# Substitutions in a minibinder against RraB

The target is the ribonuclease E inhibitor RraB from Alphaproteobacteria.

Target sequence: MTTPAGSLPDYPDDEDGKALRNIALSGSDMSRPMVVDFAIDASSKSIALACLAAIEDAGFEGQLYQDEDDQRWAVYVAIRMIAEYDGIMRTQKILGELVADHGGTPDGWGTFGNVDGAQ

Starting binder sequence: MRSIYDIESLDADEALRYLRILLYRYSKTGSERTRERIEEVLEYLAEVFGYREDELNKLISIYASANR

Structure prediction before any mutation:
Amino acid sequence: MTTPAGSLPDYPDDEDGKALRNIALSGSDMSRPMVVDFAIDASSKSIALACLAAIEDAGFEGQLYQDEDDQRWAVYVAIRMIAEYDGIMRTQKILGELVADHGGTPDGWGTFGNVDGAQ
Amino acid sequence: MRSIYDIESLDADEALRYLRILLYRYSKTGSERTRERIEEVLEYLAEVFGYREDELNKLISIYASANR
Repeated sequence: MTTPAGSLPDYPDDEDGKALRNIALSGSDMSRPMVVDFAIDASSKSIALACLAAIEDAGFEGQLYQDEDDQRWAVYVAIRMIAEYDGIMRTQKILGELVADHGGTPDGWGTFGNVDGAQ
Repeated sequence: MRSIYDIESLDADEALRYLRILLYRYSKTGSERTRERIEEVLEYLAEVFGYREDELNKLISIYASANR
């Protein structure tokens, strides 16, 4: 079960473009929304809480997380969106601007796509 | 704080979100503890919400190639 090659967008050859190409090849409909998680790295709980507050005040859905292995804090932001390259880059920039004054740093992003069971 | 660490309290959407977070962390660290938590969440999704093994394997496979 594969997406026909003729329907695949022409993604950049960077790591973000590779991820988008893989999402498409795995069977997602790239013209329809999917839930994308954006990671925000924080060095402490107080920074993570401030970032979470800023994210939620802007209307986004954030989830506080502390990694069991390295005890580092993060905020994961779930956004239902069309996963276009420019949209992903713009979203990371917006989230980065929201958290920069609090000490948060954009880290990465990921998704299950929009196949059955993904949401 | 949200209680994603109490797996048995999660609804399906919350469990899927926790799974995505764990898969992201696993992609960065390869941690055995993180892998164990992934297995716990997968079992929970299957037992409580009826996810089939092939559905869960598909989601894991997508995430492994579709995160940055």

All structures and binding effects described here are computed predictions, not laboratory measurements.

## 1. Candidate 1

Ile21→Leu, Arg25→Leu, Leu59→Met and Asn67→Pro give a binder predicted to bind far more weakly than its parent, the starting design. In the first helix, Leu25 still rests against target Tyr65 but cannot replace arginine's salt bridges to target Asp67 and Asp70. Leu21 loses its packing on target Tyr65, and Met59 no longer covers target Gly117 and Ala118. The losses may add up.

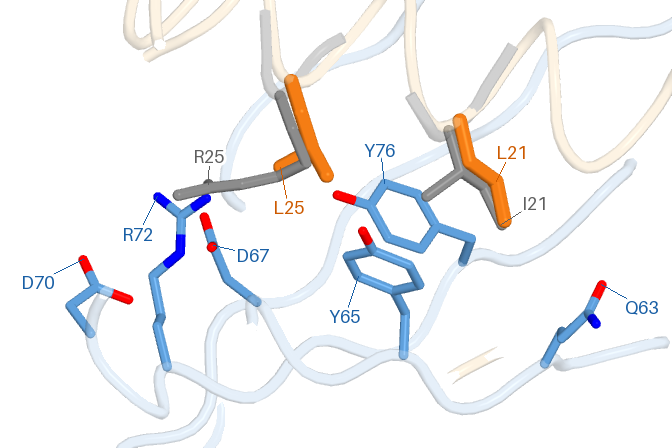
Arg25→Leu and Ile21→Leu near target Tyr65, Asp67, Asp70 and Tyr76, with old side chains gray, new ones orange and target residues blue. Each close-up shows one of several predicted models, with close polar atoms joined by dashes; only those that persist from model to model count as bonds in the text.

## 2. Candidate 2

With Arg20→Lys, Arg37→Lys, Tyr63→Lys and Arg68→Val, the design is expected to be a much weaker binder. No reliable complex emerges, so only the parent offers clues. There, binder Arg20, Arg37 and Arg68 pair with target Asp37, Glu68 and Asp16, respectively, while binder Tyr63 lies across target Gly110, Thr111 and Phe112.

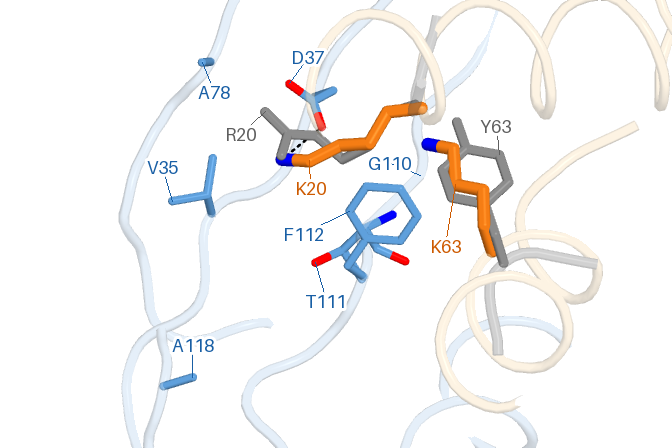
Arg20→Lys and Tyr63→Lys near target Asp37, Gly110, Thr111 and Phe112.

## 3. Candidate 3

The combination of Arg2→Lys, Ser3→Phe, Arg17→Gln and Tyr24→Phe is predicted to bind more tightly and becomes the parent. Phe24 gives up tyrosine's hydrogen bonds but stays packed against target Ala39, Tyr76 and Gly108, suggesting that the ring matters more than the hydroxyl. At the N-terminus, Phe3 finds target Gln66 and Trp73, and Lys2 pairs with target Glu56. The salt bridge from position 17 to target Glu61 disappears. No single substitution can be credited.

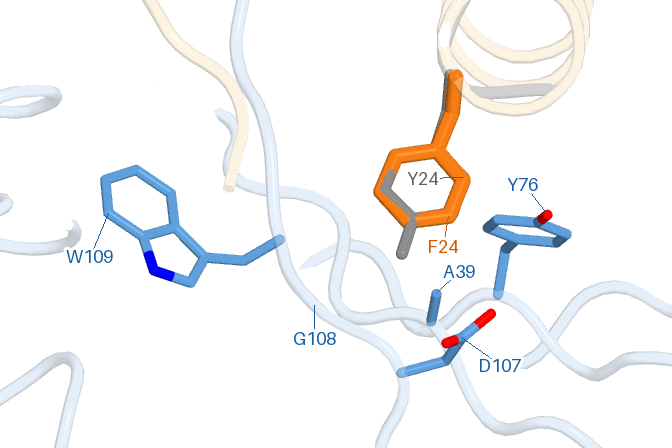
Tyr24→Phe beside target Ala39, Tyr76, Asp107 and Gly108.

## 4. Candidate 4

Predicted binding is far weaker after Ile4→Thr, Gln17→Phe, Thr34→Asn and Tyr63→Ile. Phe17 adds packing on target Asp37, Gln63, Tyr76 and Ala78, but Ile63, in the third helix, loses target Gly110. A branched side chain may cover this stretch less well than a flat ring.

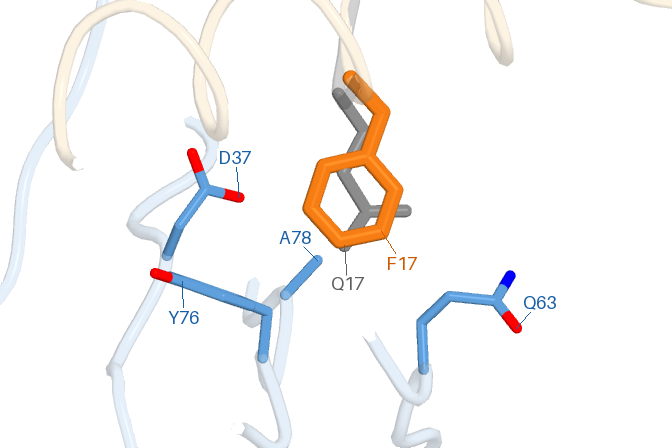
Gln17→Phe beside target Asp37, Gln63, Tyr76 and Ala78.

## 5. Candidate 5

Leu19→Asp, Arg20→Met, Tyr63→Glu and Ala66→Val are expected to make a much weaker binder. Met20 packs well but cannot form a salt bridge with target Asp37. Asp19 and Glu63 both put negative charge against target Phe112, probably a poor match for a nonpolar ring on an acidic protein. Val66 contacts target Glu15, Asp16 and Trp109, whereas alanine sat on target Ile23.

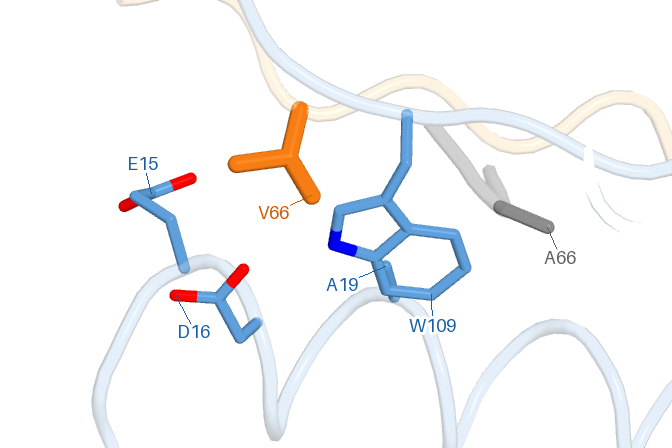
Ala66→Val near target Glu15, Asp16 and Trp109, with the parent laid onto the new pose.

## 6. Candidate 6

A candidate carrying Phe3→Lys, Arg20→His, Arg37→Met and Ala66→Val is predicted to bind far more weakly. His20 hydrogen-bonds to target Asp37, but the salt bridge is gone, as is the one from binder position 37 to target Glu68. Lys3 leaves the target surface. Histidine, usually uncharged, may be an inadequate replacement for arginine.

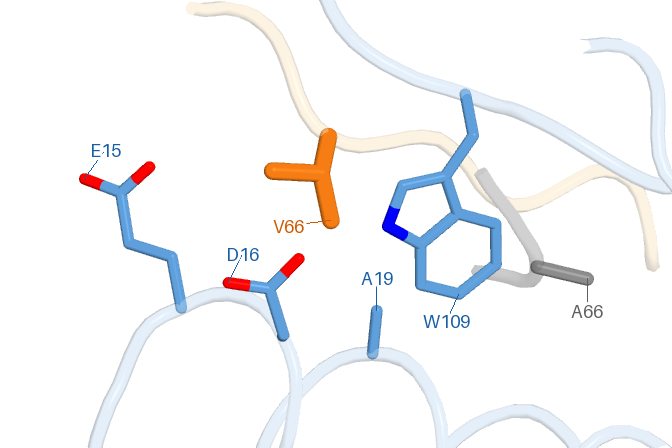
Ala66→Val near target Asp16, Ala19 and Trp109, with the parent superimposed on the new pose.

## 7. Candidate 7

Phe3→Glu, Gln17→Val, Ile21→Val and Arg33→Thr yield what is expected to be a far weaker binder. Glu3 abandons target Gln66 and Trp73, and binder Leu16 and Tyr51 lose contacts. Yet Val21 still packs on target Tyr65 and Tyr76, and Thr33 on target Glu68. The contacts do not explain so large a drop.

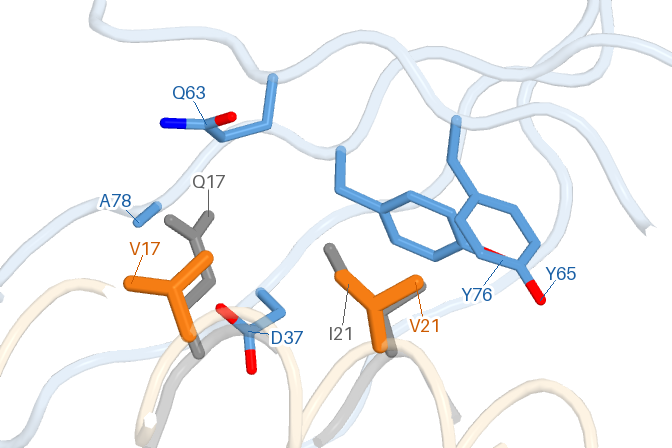
Ile21→Val and Gln17→Val near target Gln63, Tyr65 and Tyr76.

## 8. Candidate 8

With Phe3→Tyr, Leu23→Phe, Phe24→Leu and Lys58→Gln, the design is predicted to bind more weakly. Phe23 keeps leucine's contact with target Phe112. Leu24, however, leaves target Ala39 and Gly108 for Asp37 and Trp109, and nearby binder Lys28 loses its salt bridge to target Asp107. An aromatic ring at position 24 may fit better.

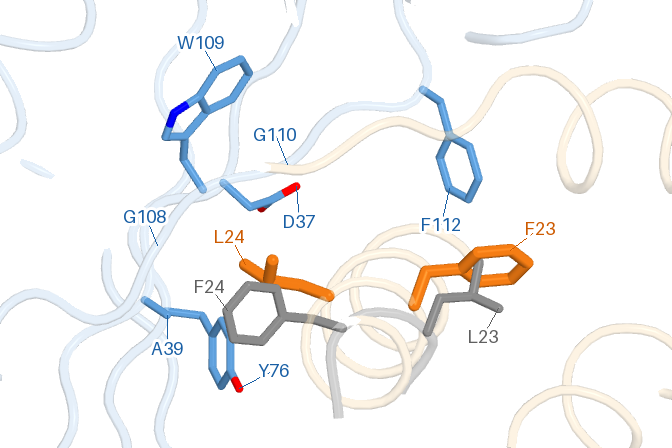
Phe24→Leu and Leu23→Phe near target Ala39, Tyr76, Trp109 and Phe112.

## 9. Candidate 9

Arg37→Ile, together with Lys2→Glu, Leu19→Phe and Ala66→Val, leaves predicted binding about the same, and the parent is retained. Salt bridges to target Glu56 and Glu68 are lost, so neither seems essential, and Phe19 still packs on target Phe112. Val66 again meets target Trp109. Its tolerance here points toward other substitutions as the trouble in candidates 5 and 6, which both replace Arg20.

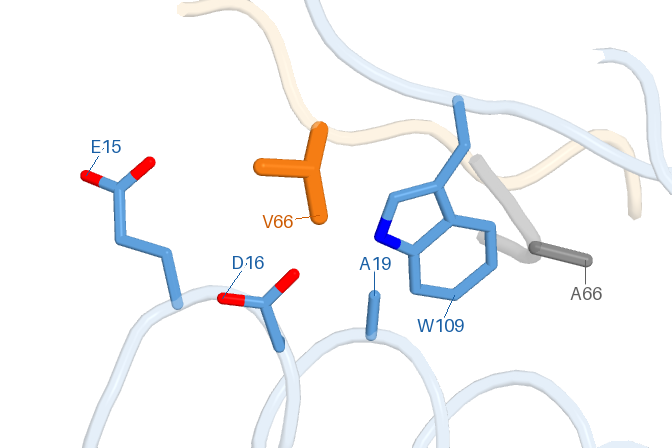
Ala66→Val beside target Glu15, Asp16 and Trp109, with the parent overlaid on the new pose.

## 10. Candidate 10

Leu16→Phe, Tyr18→Gln, Leu19→Gln and Arg20→Glu are expected to produce a much weaker binder, with no dependable binding geometry. In the parent, Leu16, Leu19 and Arg20 all press on target Phe112. Glu20 would also face target Asp37 with a like charge, a plausible source of repulsion.

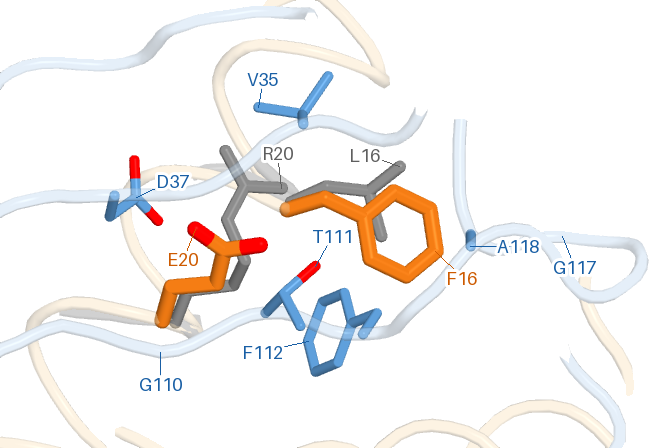
Arg20→Glu and Leu16→Phe near target Asp37 and Phe112, with the candidate laid onto the parent's pose.

## 11. Candidate 11

After Gln17→Leu, Arg33→Tyr, Lys58→Asn and Leu59→Tyr, the design is expected to bind about as tightly as the parent, which stays. Tyr59 holds target Phe112 but loses Gly117 and Ala118. In the second helix, Tyr33 hydrogen-bonds to target Glu68 and packs on Asp69. Gains and losses may cancel.

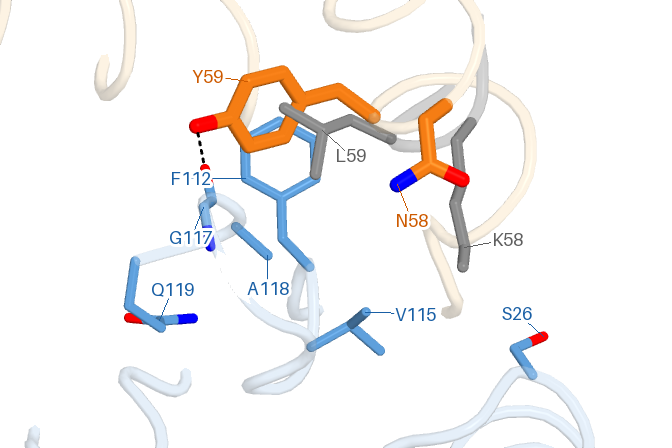
Leu59→Tyr and Lys58→Asn near target Phe112, Val115, Gly117 and Ala118.

## 12. Candidate 12

Phe3→Glu, Ile21→Val, Arg33→Ser and Ile62→Arg bring little predicted change in binding and are not carried forward. The binder shifts on the target, and Arg62 keeps target Val115 while losing Ser26 and Phe112. Glu3 pairs with target Lys45, and Ser33 hydrogen-bonds to target Asp69. Glu3 and Val21, both present in candidate 7, thus appear tolerable in some settings.

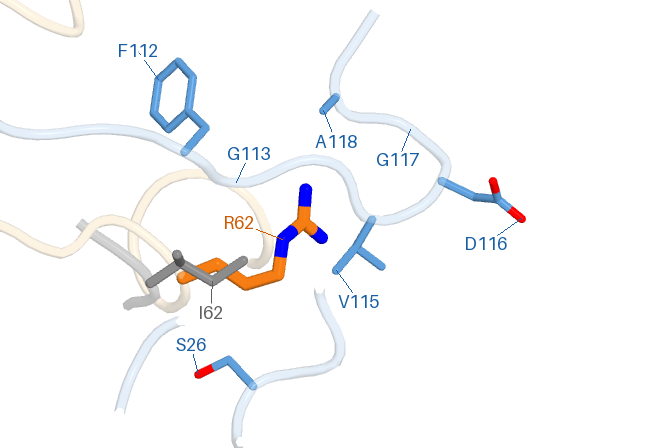
Ile62→Arg near target Ser26, Phe112 and Val115.

## 13. Candidate 13

The set Arg20→Tyr, Ile21→Asn, Ala66→Ser and Arg68→Gln is predicted to bind far more weakly, and its placement is uncertain. It removes the positive partners of target Asp37 and Asp16 and makes the side chain between target Tyr65 and Tyr76 polar. Any of these changes could contribute.

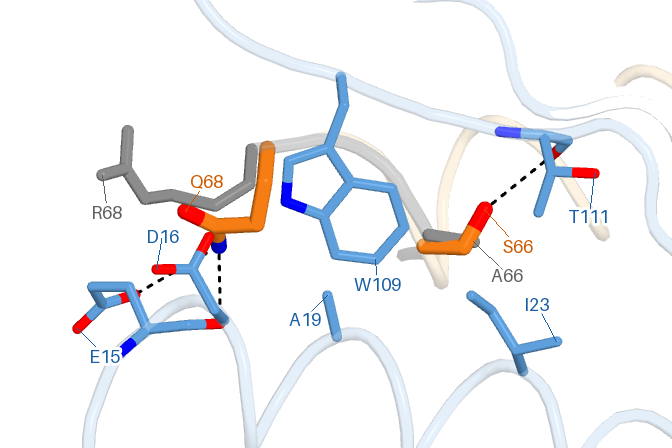
Arg68→Gln and Ala66→Ser near target Asp16, Ile23, Trp109 and Thr111.

## 14. Candidate 14

A much weaker binder is expected from Phe3→Ile, Leu19→Met, Tyr51→Asn and Tyr63→Lys. All four positions loosen their hold. Ile3 and Asn51 make no lasting contact, Met19 only grazes target Phe112, and Lys63 merely brushes target Thr111. Flexible, charged lysine again seems a poor substitute for the ring at position 63.

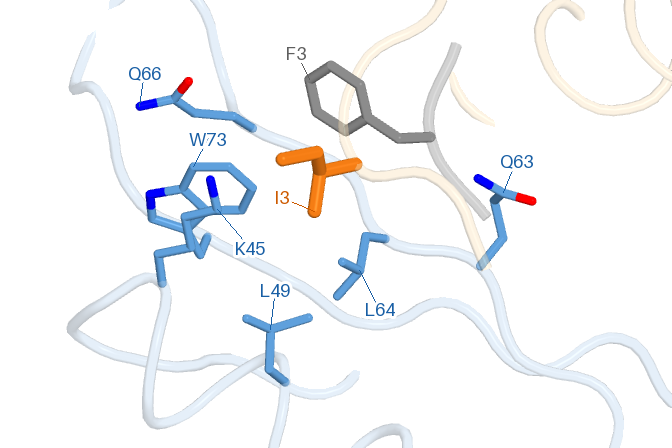
Phe3→Ile near target Gln66 and Trp73.

## 15. Candidate 15

Met1→Ser, Tyr5→Asn, Tyr63→Phe and Ala64→Thr give a design expected to be a stronger binder, and it becomes the parent. Only Phe63 among the four steadily touches the target, covering Gly110, Thr111 and Phe112 as tyrosine did. Binder Arg20 gains packing on target Thr111, while binder Ala66 loses its backbone hydrogen bond to that residue. Shedding a hydroxyl may lower the cost of burying the ring, but the contacts do not establish the cause.

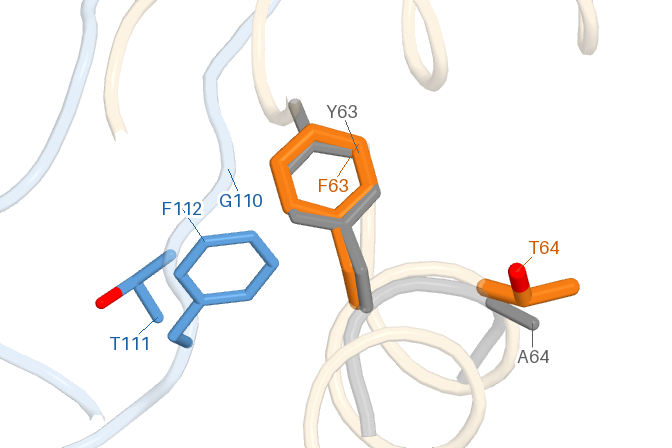
Tyr63→Phe and Ala64→Thr near target Gly110, Thr111 and Phe112.

## 16. Candidate 16

With Gln17→Asn, Tyr18→Gln, Lys28→Tyr and Phe63→Met, the candidate is predicted to bind far more weakly and adopts no convincing pose. In the parent, Lys28 pairs with target Asp107 and Phe63 packs on target Gly110 through Phe112. Methionine is nonpolar, so hydrophobicity alone may not suffice at position 63, although the other substitutions could be responsible.

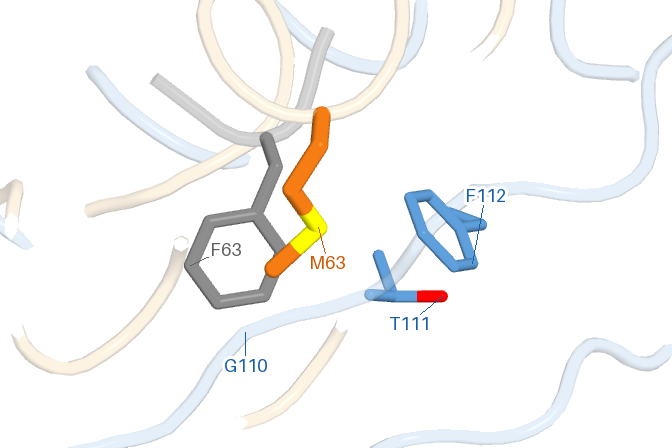
Phe63→Met beside target Gly110, Thr111 and Phe112.

## 17. Candidate 17

Predicted binding is essentially unchanged by Arg25→Gln, Lys28→Gly, Arg33→Ile and Lys58→Gln, so the parent stands. Salt bridges to target Asp67, Asp70 and Asp107 vanish, but Gln25 still packs on target Tyr65 and adds a hydrogen bond to Tyr76. These charge pairs seem dispensable, which argues against blaming them alone for candidates 1 and 16.

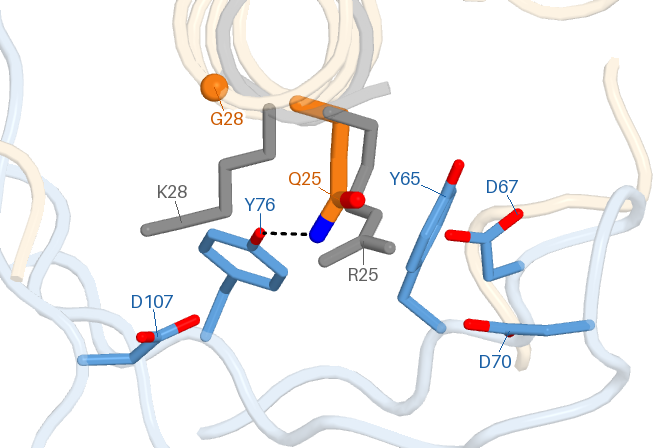
Arg25→Gln and Lys28→Gly near target Asp67, Asp70, Tyr76 and Asp107.

## 18. Candidate 18

Leu16→Val, Arg20→Lys, Arg37→Tyr and Leu59→Phe are expected to make a weaker binder, and the parent is kept. Lys20 preserves the salt bridge to target Asp37 but loses Thr111. The shorter Val16 scarcely reaches target Phe112, binder Leu19 also loses that ring, and Phe59 releases target Gly117 and Ala118. Keeping the charge at position 20 apparently cannot offset the thinner packing.

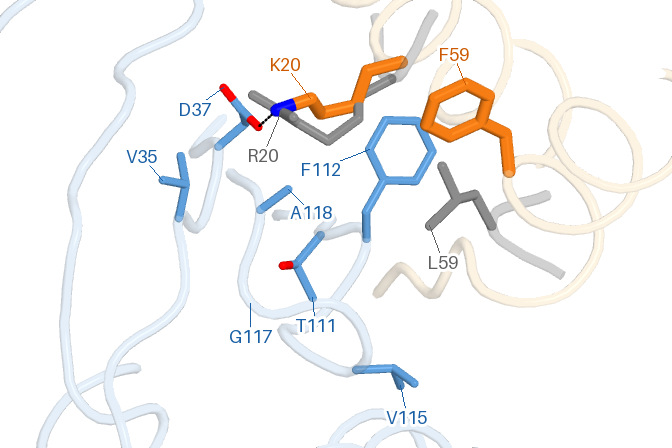
Arg20→Lys and Leu59→Phe near target Asp37, Thr111, Phe112 and Gly117.

## What the predictions favor

The best design is candidate 15, which also carries the substitutions of candidate 3. It is predicted to bind more tightly than the starting design, through a confidently modelled interface.

Final binder sequence: SKFINDIESLDADEALQYLRILLFRYSKTGSERTRERIEEVLEYLAEVFGYREDELNKLISIFTSANR

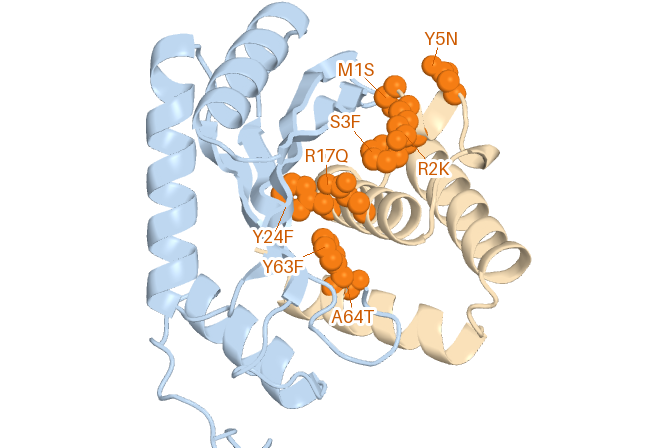
The final complex, with the target pale blue, the binder pale orange and side chains that differ from the start shown as orange spheres.

The predictions favor a largely nonpolar surround for target Phe112, supplied by binder Leu16, Leu19, Leu23, Leu59, Ile62 and Phe63. They favor aromatic rings at position 63, over target Gly110 and Thr111, and at position 24, against target Ala39, Tyr76 and Gly108. Phenylalanine serves at both. Position 21 suits a branched nonpolar side chain against target Tyr65 and Tyr76.

Among the charges, binder Arg20 appears most important, pairing with target Asp37 while packing on Phe112. Binder Arg68, which engages target Asp16 and Trp109, also looks worth keeping, though both candidates that replace it alter Arg20 too. The positive charges at binder positions 2, 25, 28, 33, 37 and 58 appear more negotiable.

Because substitutions always come in groups, these assignments remain inferences. The clearest changes to avoid are replacing Arg20 and removing the ring at position 63, since every candidate that does either is predicted to bind more weakly.